Scientist: The target is a cupin domain-containing protein from Rhizobiaceae, possibly just one domain of it: MTVFSYIKDNRSEDGWMEFDPAQNGARNIIGNFSAKSRIDFTGDNVVAGEYVQAPASAIITWPFTEHAFVLEGSVTIKDLETGKSATYGVGDGWIIKQGSETEWTVTETFRKAFFLHSA

The starting binder is a nanobody, numbered sequentially rather than by an antibody scheme: QVQLQESGGGLEQPGGSLRLSCATSGVTDIINAMGWYRQAPGKQRELVATFTSDGSTNYADFVEGRFTISRDNAKNTVYLQMNGLRPEDTAVYYCHALITLRRIGLKFRYWGQGTQVTVSS

Backbone model:
């Protein structure tokens, strides 16, 4: 049995990879979309880890289902199918279904813990 | 873990040639593209050349036919043959790879440490 720990104020700086938003469903990018991820777990059609992003916005067609919670900063997500929008701060989270289209807006350094599934 | 290691940089005269190499190790996923970027002091990192897994290549306009990117299929090594070097080619050259995580399709960029190319004025 293996436990993957996320300890506040004691996070590794190793294993971070530059995340390429345009290669992962983003378009209409505004700002310097600098992002990185650390993958802590990989299973069949699933991955989990952390993501950090500088301020930027984009329209994202989600290539996977994401279950996530905010660890730092905030993000505003607009569901383009329904028009509903919310801003998520530390302790808030979401499930975004694979194939969804969203406006994704980050105005300060943002960090999330995520779990992804792709059918 | 994925590692990219550049070699072949150095000091050269205008009109001279250099061949950069980038070896990959630790790759267990799909390499979609590899290539070269460069960064001169005080400037943004800029594309020089790429090749993609389908065999196609792309060059920045400033290359003007002077550089050729190639791959050793057996070694996961990419090369940049640099001919007709000019002082404005002086920069740190970074190897770059775009890698797709096999299990979920996420794509990430990986960078080498860089190798200095200096063309005397």
């Amino acid at each position: 049995m293996t436990v993957f720990s996320y300890i506040k104020d004691n996070r590794s700086e190793d294993g971070w990879m530059e995340f390429d938003p345009a290669q992962n469903g983003a378009r209409n990018i505004i700002g310097n979309f600098s992002a990185k991820s650390r993958i802590d777990f990989t299973g069949d059609n699933v991955v989990a880890g952390e993501y950090v992003q500088a301020p930027a916005s984009a329209i994202i067609t989600w290539p996977f289902t994401e279950h996530a919670f905010v660890l730092e900063g905030s993000v505003t997500i607009k569901d383009l199918e329904t028009g509903k929008s919310a801003t998520y701060g530390v302790g808030d989270g979401w499930i975004i279904k694979q194939g969804s289209e969203t406006e994704w807006t980050v105005t300060e350094t943002f960090r999330k813990a995520f779990f992804l599934h792709s059918a | 873990q994925v590692q990219l290691q550049e070699s072949g940089g150095g000091l050269e005269q205008p009109g001279g040639s250099l061949r950069l190499s980038c070896a990959t190790s630790g790759v267990t996923d799909i390499i979609n593209a590899m290539g070269w970027y460069r960064q001169a002091p005080g400037k943004q990192r800029e594309l020089v050349a790429t090749f993609t897994s389908d065999g196609s290549t792309n060059y920045a306009d400033f290359v003007e036919g002077r550089f050729t990117i190639s791959r050793d299929n057996a070694k996961n090594t990419v090369y940049l043959q640099m001919n007709g070097l000019r002082p404005e080619d002086t920069a740190v050259y970074y190897c770059h790879a775009l890698i797709t995580l096999r299990r979920i399709g996420l794509k990430f960029r990986y960078w080498g440490q860089g190798t200095q190319v200096t063309v005397s004025s």

Where do they meet?

Colleague: Mostly through the binder's CDR3 loop. Its hydrophobic side chains lie against target residues including M17, F19, I39, V47, F64 and L116, with acidic E18, D20 and D44 nearby. All the structures and outcomes here are predictions, with no measured affinities behind them.

Scientist: Take I104→V. In the binder's CDR3, I104 contacts target V46, V47, L116, H117 and S118.

Colleague: That is predicted to be neutral, so the starting sequence remains the working design. Valine loses L116 and H117 but picks up N45, perhaps an even trade.

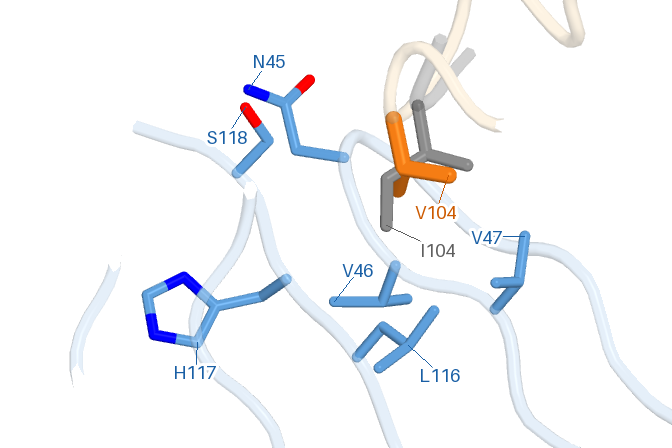
I104→V beside target V46, V47 and L116, with the old side chain gray, the new one orange and target residues blue. In every panel, a dashed line is a polar contact in that particular model; the discussion ignores those that don't recur across predictions.

Scientist: What about N58→D, R103→K, F108→L and R109→N together? N58, in CDR2, has no steady contact. R103 forms a salt bridge with target D44, F108 covers M17, F19, S37 and I39, and R109 pairs with D20.

Colleague: The modelled interaction gets stronger, and this becomes the working design. Both salt bridges go, but K103 rests against D44 and N45, while N109 keeps the backbone hydrogen bond to E18 and adds a hydrogen bond to Q23. L108 retains M17 and I39, and D58 makes no lasting contact. No single substitution can take the credit.

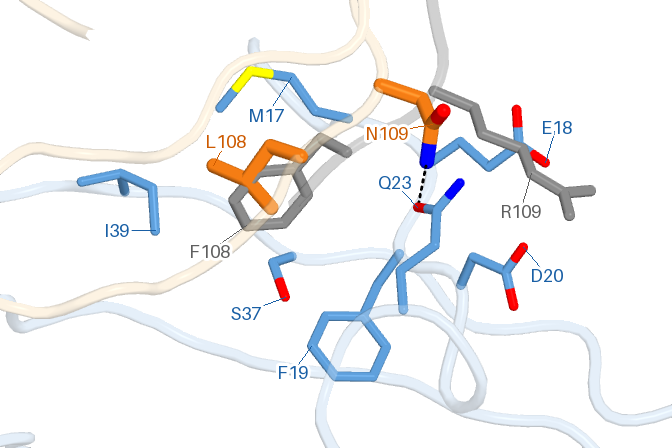
F108→L and R109→N near target M17, E18, D20, Q23 and I39.

Scientist: And L98→F, where the leucine leans on target Q23?

Colleague: It is predicted to be beneficial and is carried forward. Phenylalanine still contacts Q23, and binder L101 regains contact with target I39. The ring may help position the loop, though the contacts explain little.

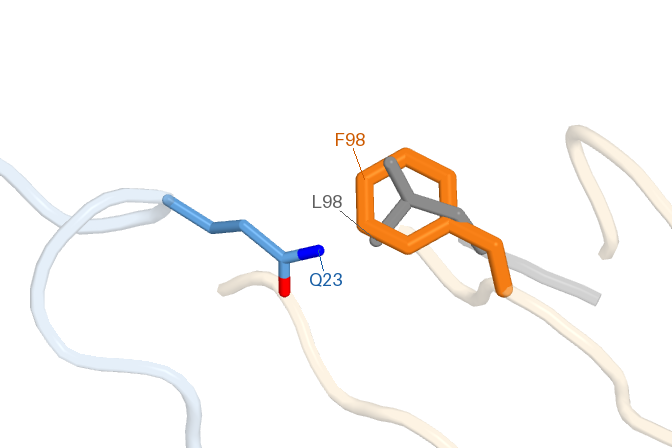
L98→F next to target Q23.

Scientist: L108 now sits against target M17, F19 and I39. How does L108→W fare?

Colleague: The candidate is far less likely to bind, by the model, and has no reliable pose. Leucine and phenylalanine both fit here, so tryptophan's double ring is probably too bulky.

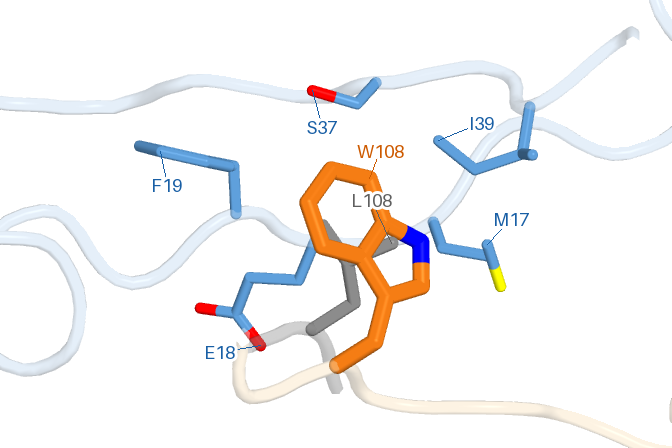
L108→W among target M17, F19, S37 and I39.

Scientist: Consider F98→W, L101→K, G105→L and N109→R. F98 contacts target Q23, L101 meets I39 and V47, G105 grazes N24, and N109 bonds to E18 and Q23.

Colleague: The set is computed to be strongly unfavorable, leaving the binder's placement uncertain. Lysine puts a charge by hydrophobic residues, and losing glycine could strain the loop, but the causes can't be separated.

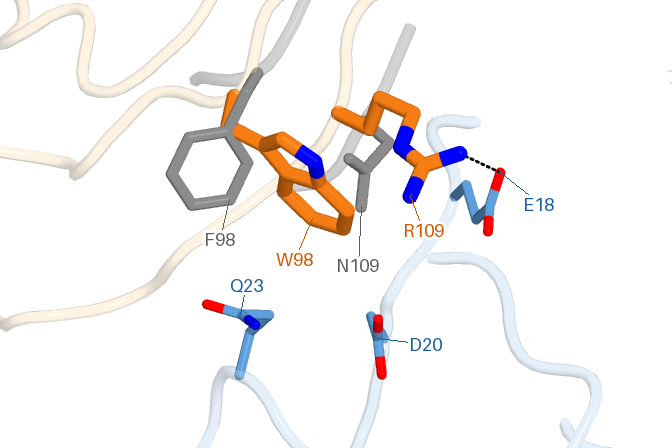
N109→R and F98→W near target E18, D20 and Q23.

Scientist: What about L101→Y alone, at that contact with target I39 and V47?

Colleague: It is predicted to be helpful and joins the working design. Tyrosine keeps both contacts and reaches T42, while binder I104 gains N45 and V46 but loses S118, and L108 gains S37. The larger ring probably covers this surface more fully.

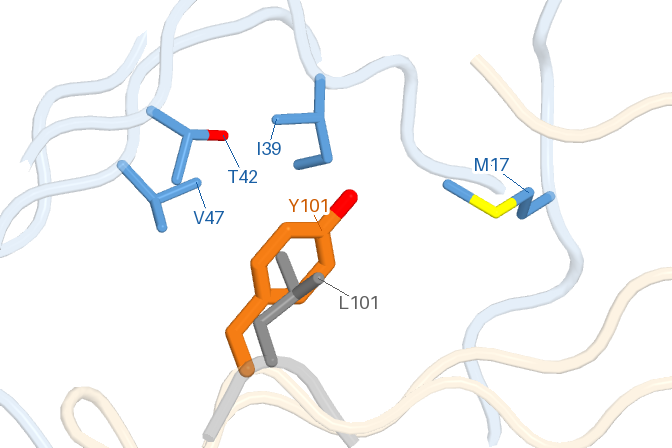
L101→Y against target I39, T42 and V47.

Scientist: Next come F98→I, I99→D, N109→D and Y110→N. F98 now only brushes target Q23, I99 and Y110 contact M17, and N109 bonds to E18 and Q23.

Colleague: The modelled interaction gets much weaker. D99 and N110 hardly reach M17, and I98 only skims Q23. D109 keeps its hydrogen bonds but brings negative charge close to E18 and D20. Repulsion and lost packing may both contribute.

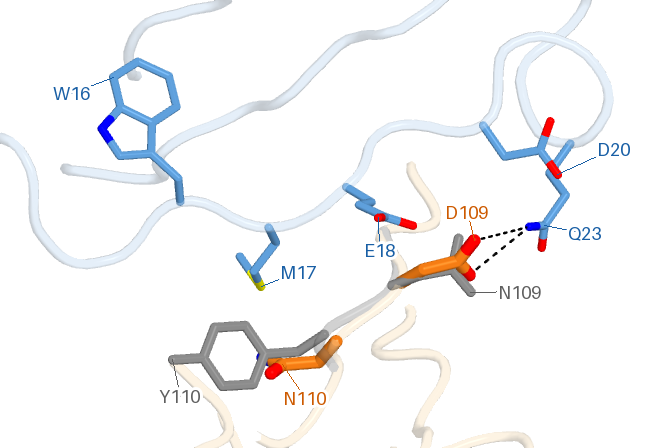
N109→D and Y110→N near target M17, E18, D20 and Q23.

Scientist: How about F98→R, I104→L, L106→P and L108→Q? F98 grazes target Q23, and I104 spans N45 to V47, F64, L116 and H117. L106 contacts F19 and F64, and L108 covers M17, F19, S37 and I39.

Colleague: Together they are predicted to be highly deleterious, and no dependable complex emerges. Proline restricts the backbone and glutamine makes a hydrophobic contact polar, so either might be involved.

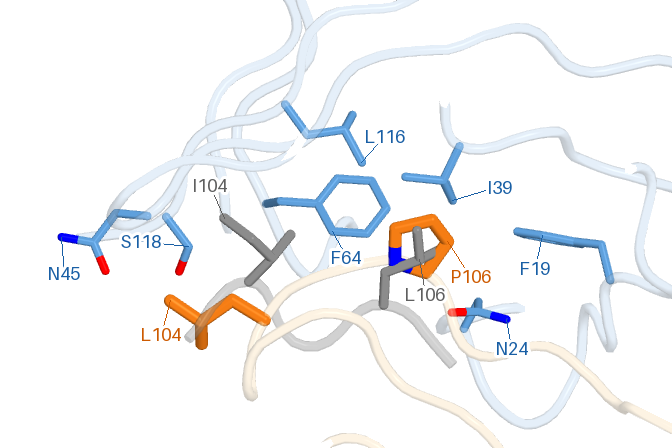
I104→L and L106→P around target F19, I39, F64 and L116.

Scientist: And L106→H by itself, where leucine meets target F19 and F64?

Colleague: This candidate is less likely to bind, by the model. Histidine keeps both contacts, adds L116 and hydrogen-bonds to S37, while binder K103 and I104 pick up S118. Burying a polar ring among hydrophobic residues may cost more than those additions repay.

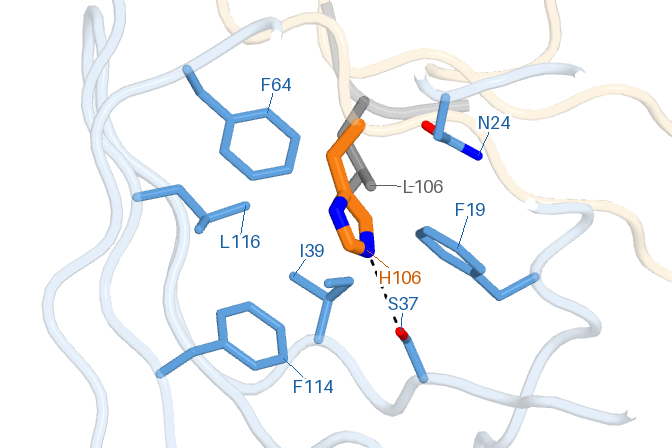
L106→H among target F19, S37, F64 and L116.

Scientist: Take I104→L, L106→G, L108→G and Y110→N. Those residues cover the target's hydrophobic surface from V47 and F64 across to F19 and M17.

Colleague: That is predicted to be very harmful, with no trustworthy pose. The glycines remove hydrophobic side chains and add flexibility, which plausibly undoes the fit, though neither is tested alone.

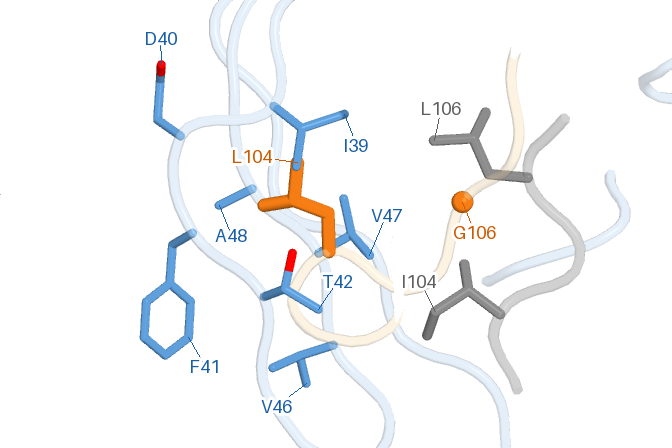
I104→L and L106→G, with the variant laid onto the earlier design's pose, shown with target I39, T42, V46 and V47.

Scientist: What does I104→V do in this working design, where isoleucine contacts target N45 to V47, F64, L116 and H117?

Colleague: It is predicted to be harmless, with no gain, so I104 stays. Valine gives up only H117, and binder L106 picks up L116. Either branched side chain seems sufficient.

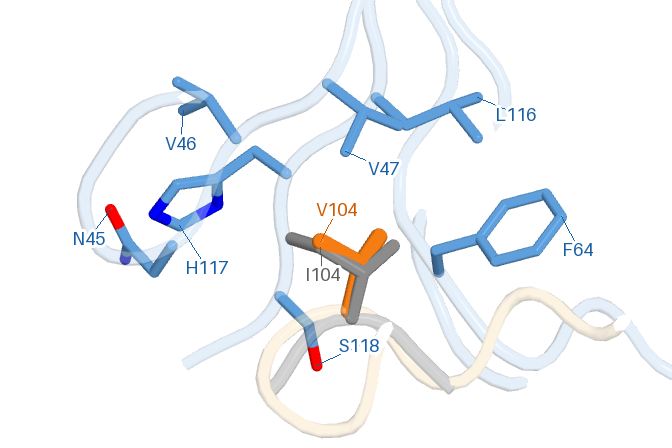
I104→V beside target V46, V47, F64, L116 and H117.

Scientist: Y110 rests on target M17. What happens with Y110→W?

Colleague: The modelled interaction barely changes, and tyrosine stays. Tryptophan extends to G15 and W16, but that extra coverage apparently adds little.

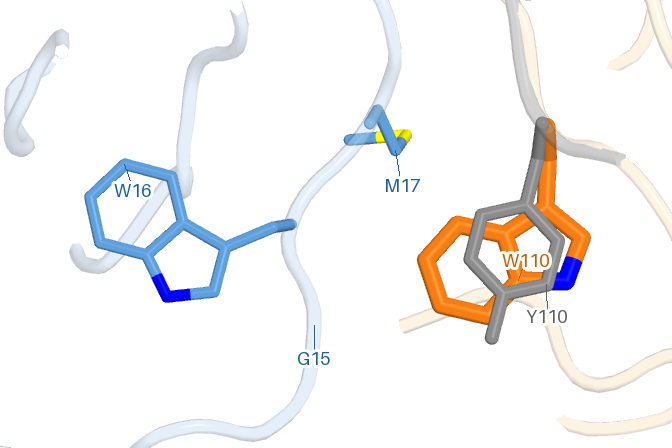
Y110→W near target G15, W16 and M17.

Scientist: And L106→Q, at the contact with target F19 and F64?

Colleague: It is computed to be unfavorable. Glutamine only brushes those rings and neighbors such as I39 and L116, although binder K103 gains a backbone hydrogen bond to S118. Together with histidine, this suggests the position prefers a nonpolar side chain.

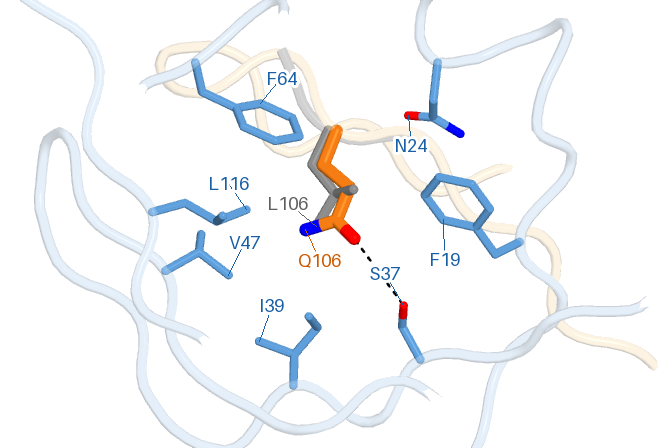
L106→Q among target F19, I39, F64 and L116.

Scientist: What about Y110→R, again replacing the ring on target M17?

Colleague: This candidate is more likely to bind, by the model, and becomes the working design. Arginine keeps M17 and hydrogen-bonds to the backbone of W16, while binder L106 gains L116. Its long chain can pack while its tip donates a bond, which may be what tryptophan's extra bulk doesn't supply.

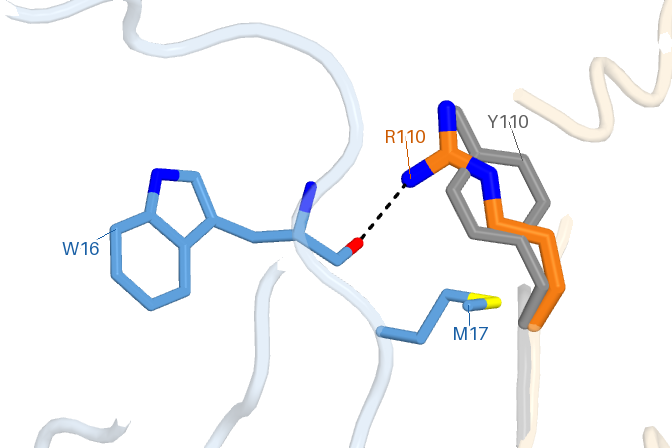
Y110→R beside target W16 and M17.

Scientist: Consider F98→L, Y101→Q, K103→Q and R110→K. F98 skims target Q23, Y101 covers I39, T42 and V47, K103 contacts D44, and R110 engages W16 and M17.

Colleague: The modelled interaction gets far weaker. L98 has no steady contact, both glutamines touch only lightly, and K110 keeps M17 without the W16 bond. Binder I104, L106 and L108 also shed contacts, suggesting the whole loop sits less snugly.

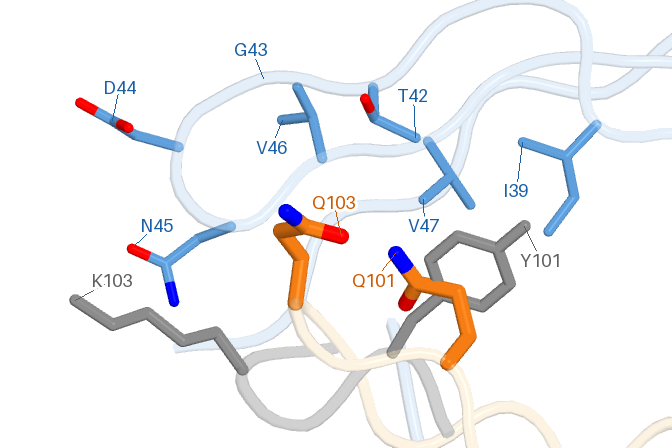
Y101→Q and K103→Q near target I39, T42, D44 and V47.

Scientist: How about T28→G, I99→V, I104→V and N109→R? T28, in CDR1, has no lasting contact. I99 meets target M17, I104 lies in the patch around V47, and N109 bonds to E18 and Q23.

Colleague: The combination is predicted to be deleterious. G28 stays out of contact, V99 keeps M17, V104 loses H117, and R109 trades the Q23 bond for a salt bridge with D20. Since I104→V alone is neutral in earlier designs, the cost probably involves the other substitutions.

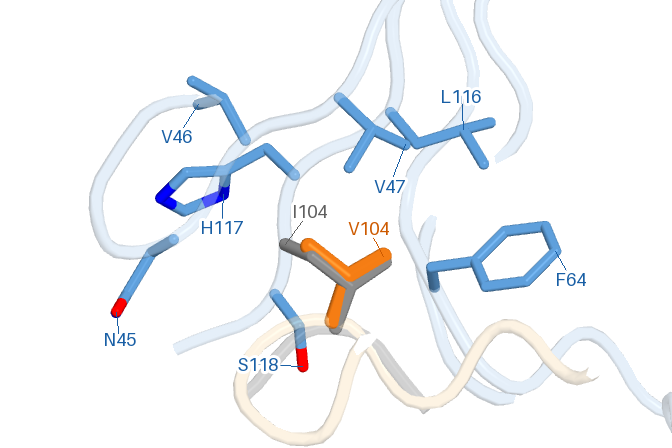
I104→V beside target V46, V47, F64 and L116.

Scientist: Take Y101→N, K107→G, N109→H and R110→K. Y101 covers target I39, T42 and V47, and K107 contacts Q23 with a backbone bond to N24. N109 bonds to E18 and Q23, and R110 to W16.

Colleague: They are computed to be strongly unfavorable. G107 and H109 each gain a hydrogen bond to D20 but leave Q23. N101 loses I39 and scarcely reaches T42 or V47, and K110 lacks the W16 bond. Those losses plausibly outweigh the new bonds.

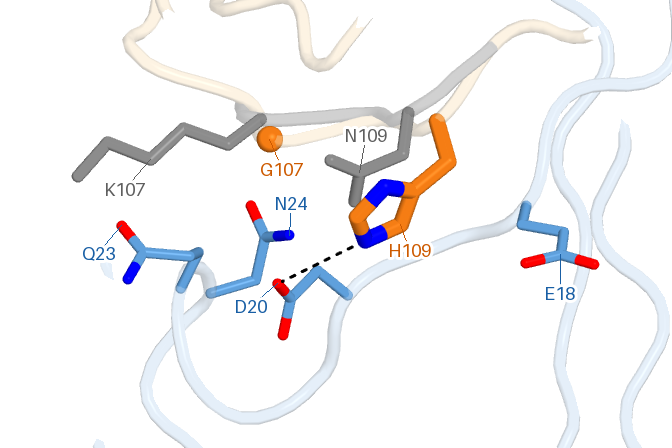
N109→H and K107→G near target E18, D20, Q23 and N24.

Scientist: Which design comes out best overall?

Colleague: The one carrying N58→D, L98→F, L101→Y, R103→K, F108→L, R109→N and Y110→R. It is predicted to be far more likely to bind than the start, with a confidently modelled interface: QVQLQESGGGLEQPGGSLRLSCATSGVTDIINAMGWYRQAPGKQRELVATFTSDGSTDYADFVEGRFTISRDNAKNTVYLQMNGLRPEDTAVYYCHAFITYRKIGLKLNRWGQGTQVTVSS

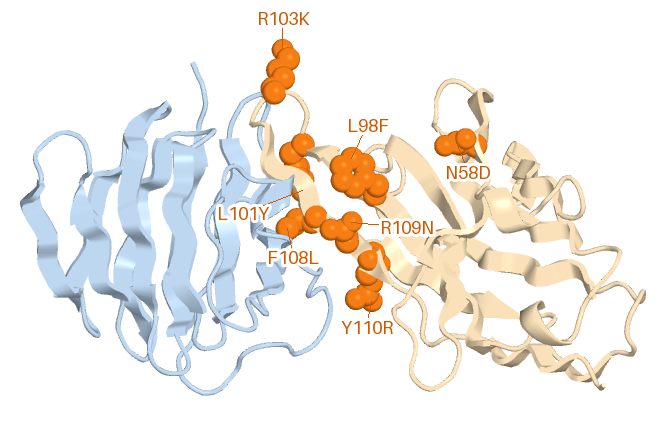
The whole final complex, with the target pale blue, the binder pale orange and side chains that differ from the start as orange spheres.

Scientist: So what does this target want from a binder?

Colleague: The predictions favor a CDR3 with well-fitted hydrophobic side chains. That means tyrosine at binder 101 over target I39, T42 and V47, isoleucine or valine at 104 by V46 and V47, leucine at 106 against F19 and F64, and leucine at 108 against M17 and I39. Phenylalanine is preferred to leucine at 98, for unclear reasons.

Polar contacts border that core. Arginine at binder 110 is favored, bonding to the backbone of target W16. The best design also has K107 bonding to N24, N109 to E18 and Q23, and framework W111 to E18, though none is tested alone.

The predictions argue against tryptophan at 108 and polar residues at 106. Less certainly, since they appear only in combinations, they also disfavor replacing the ring at 101 with lysine or an amide, stripping 106 and 108 to glycine, and placing negative charge beside target E18 and D20.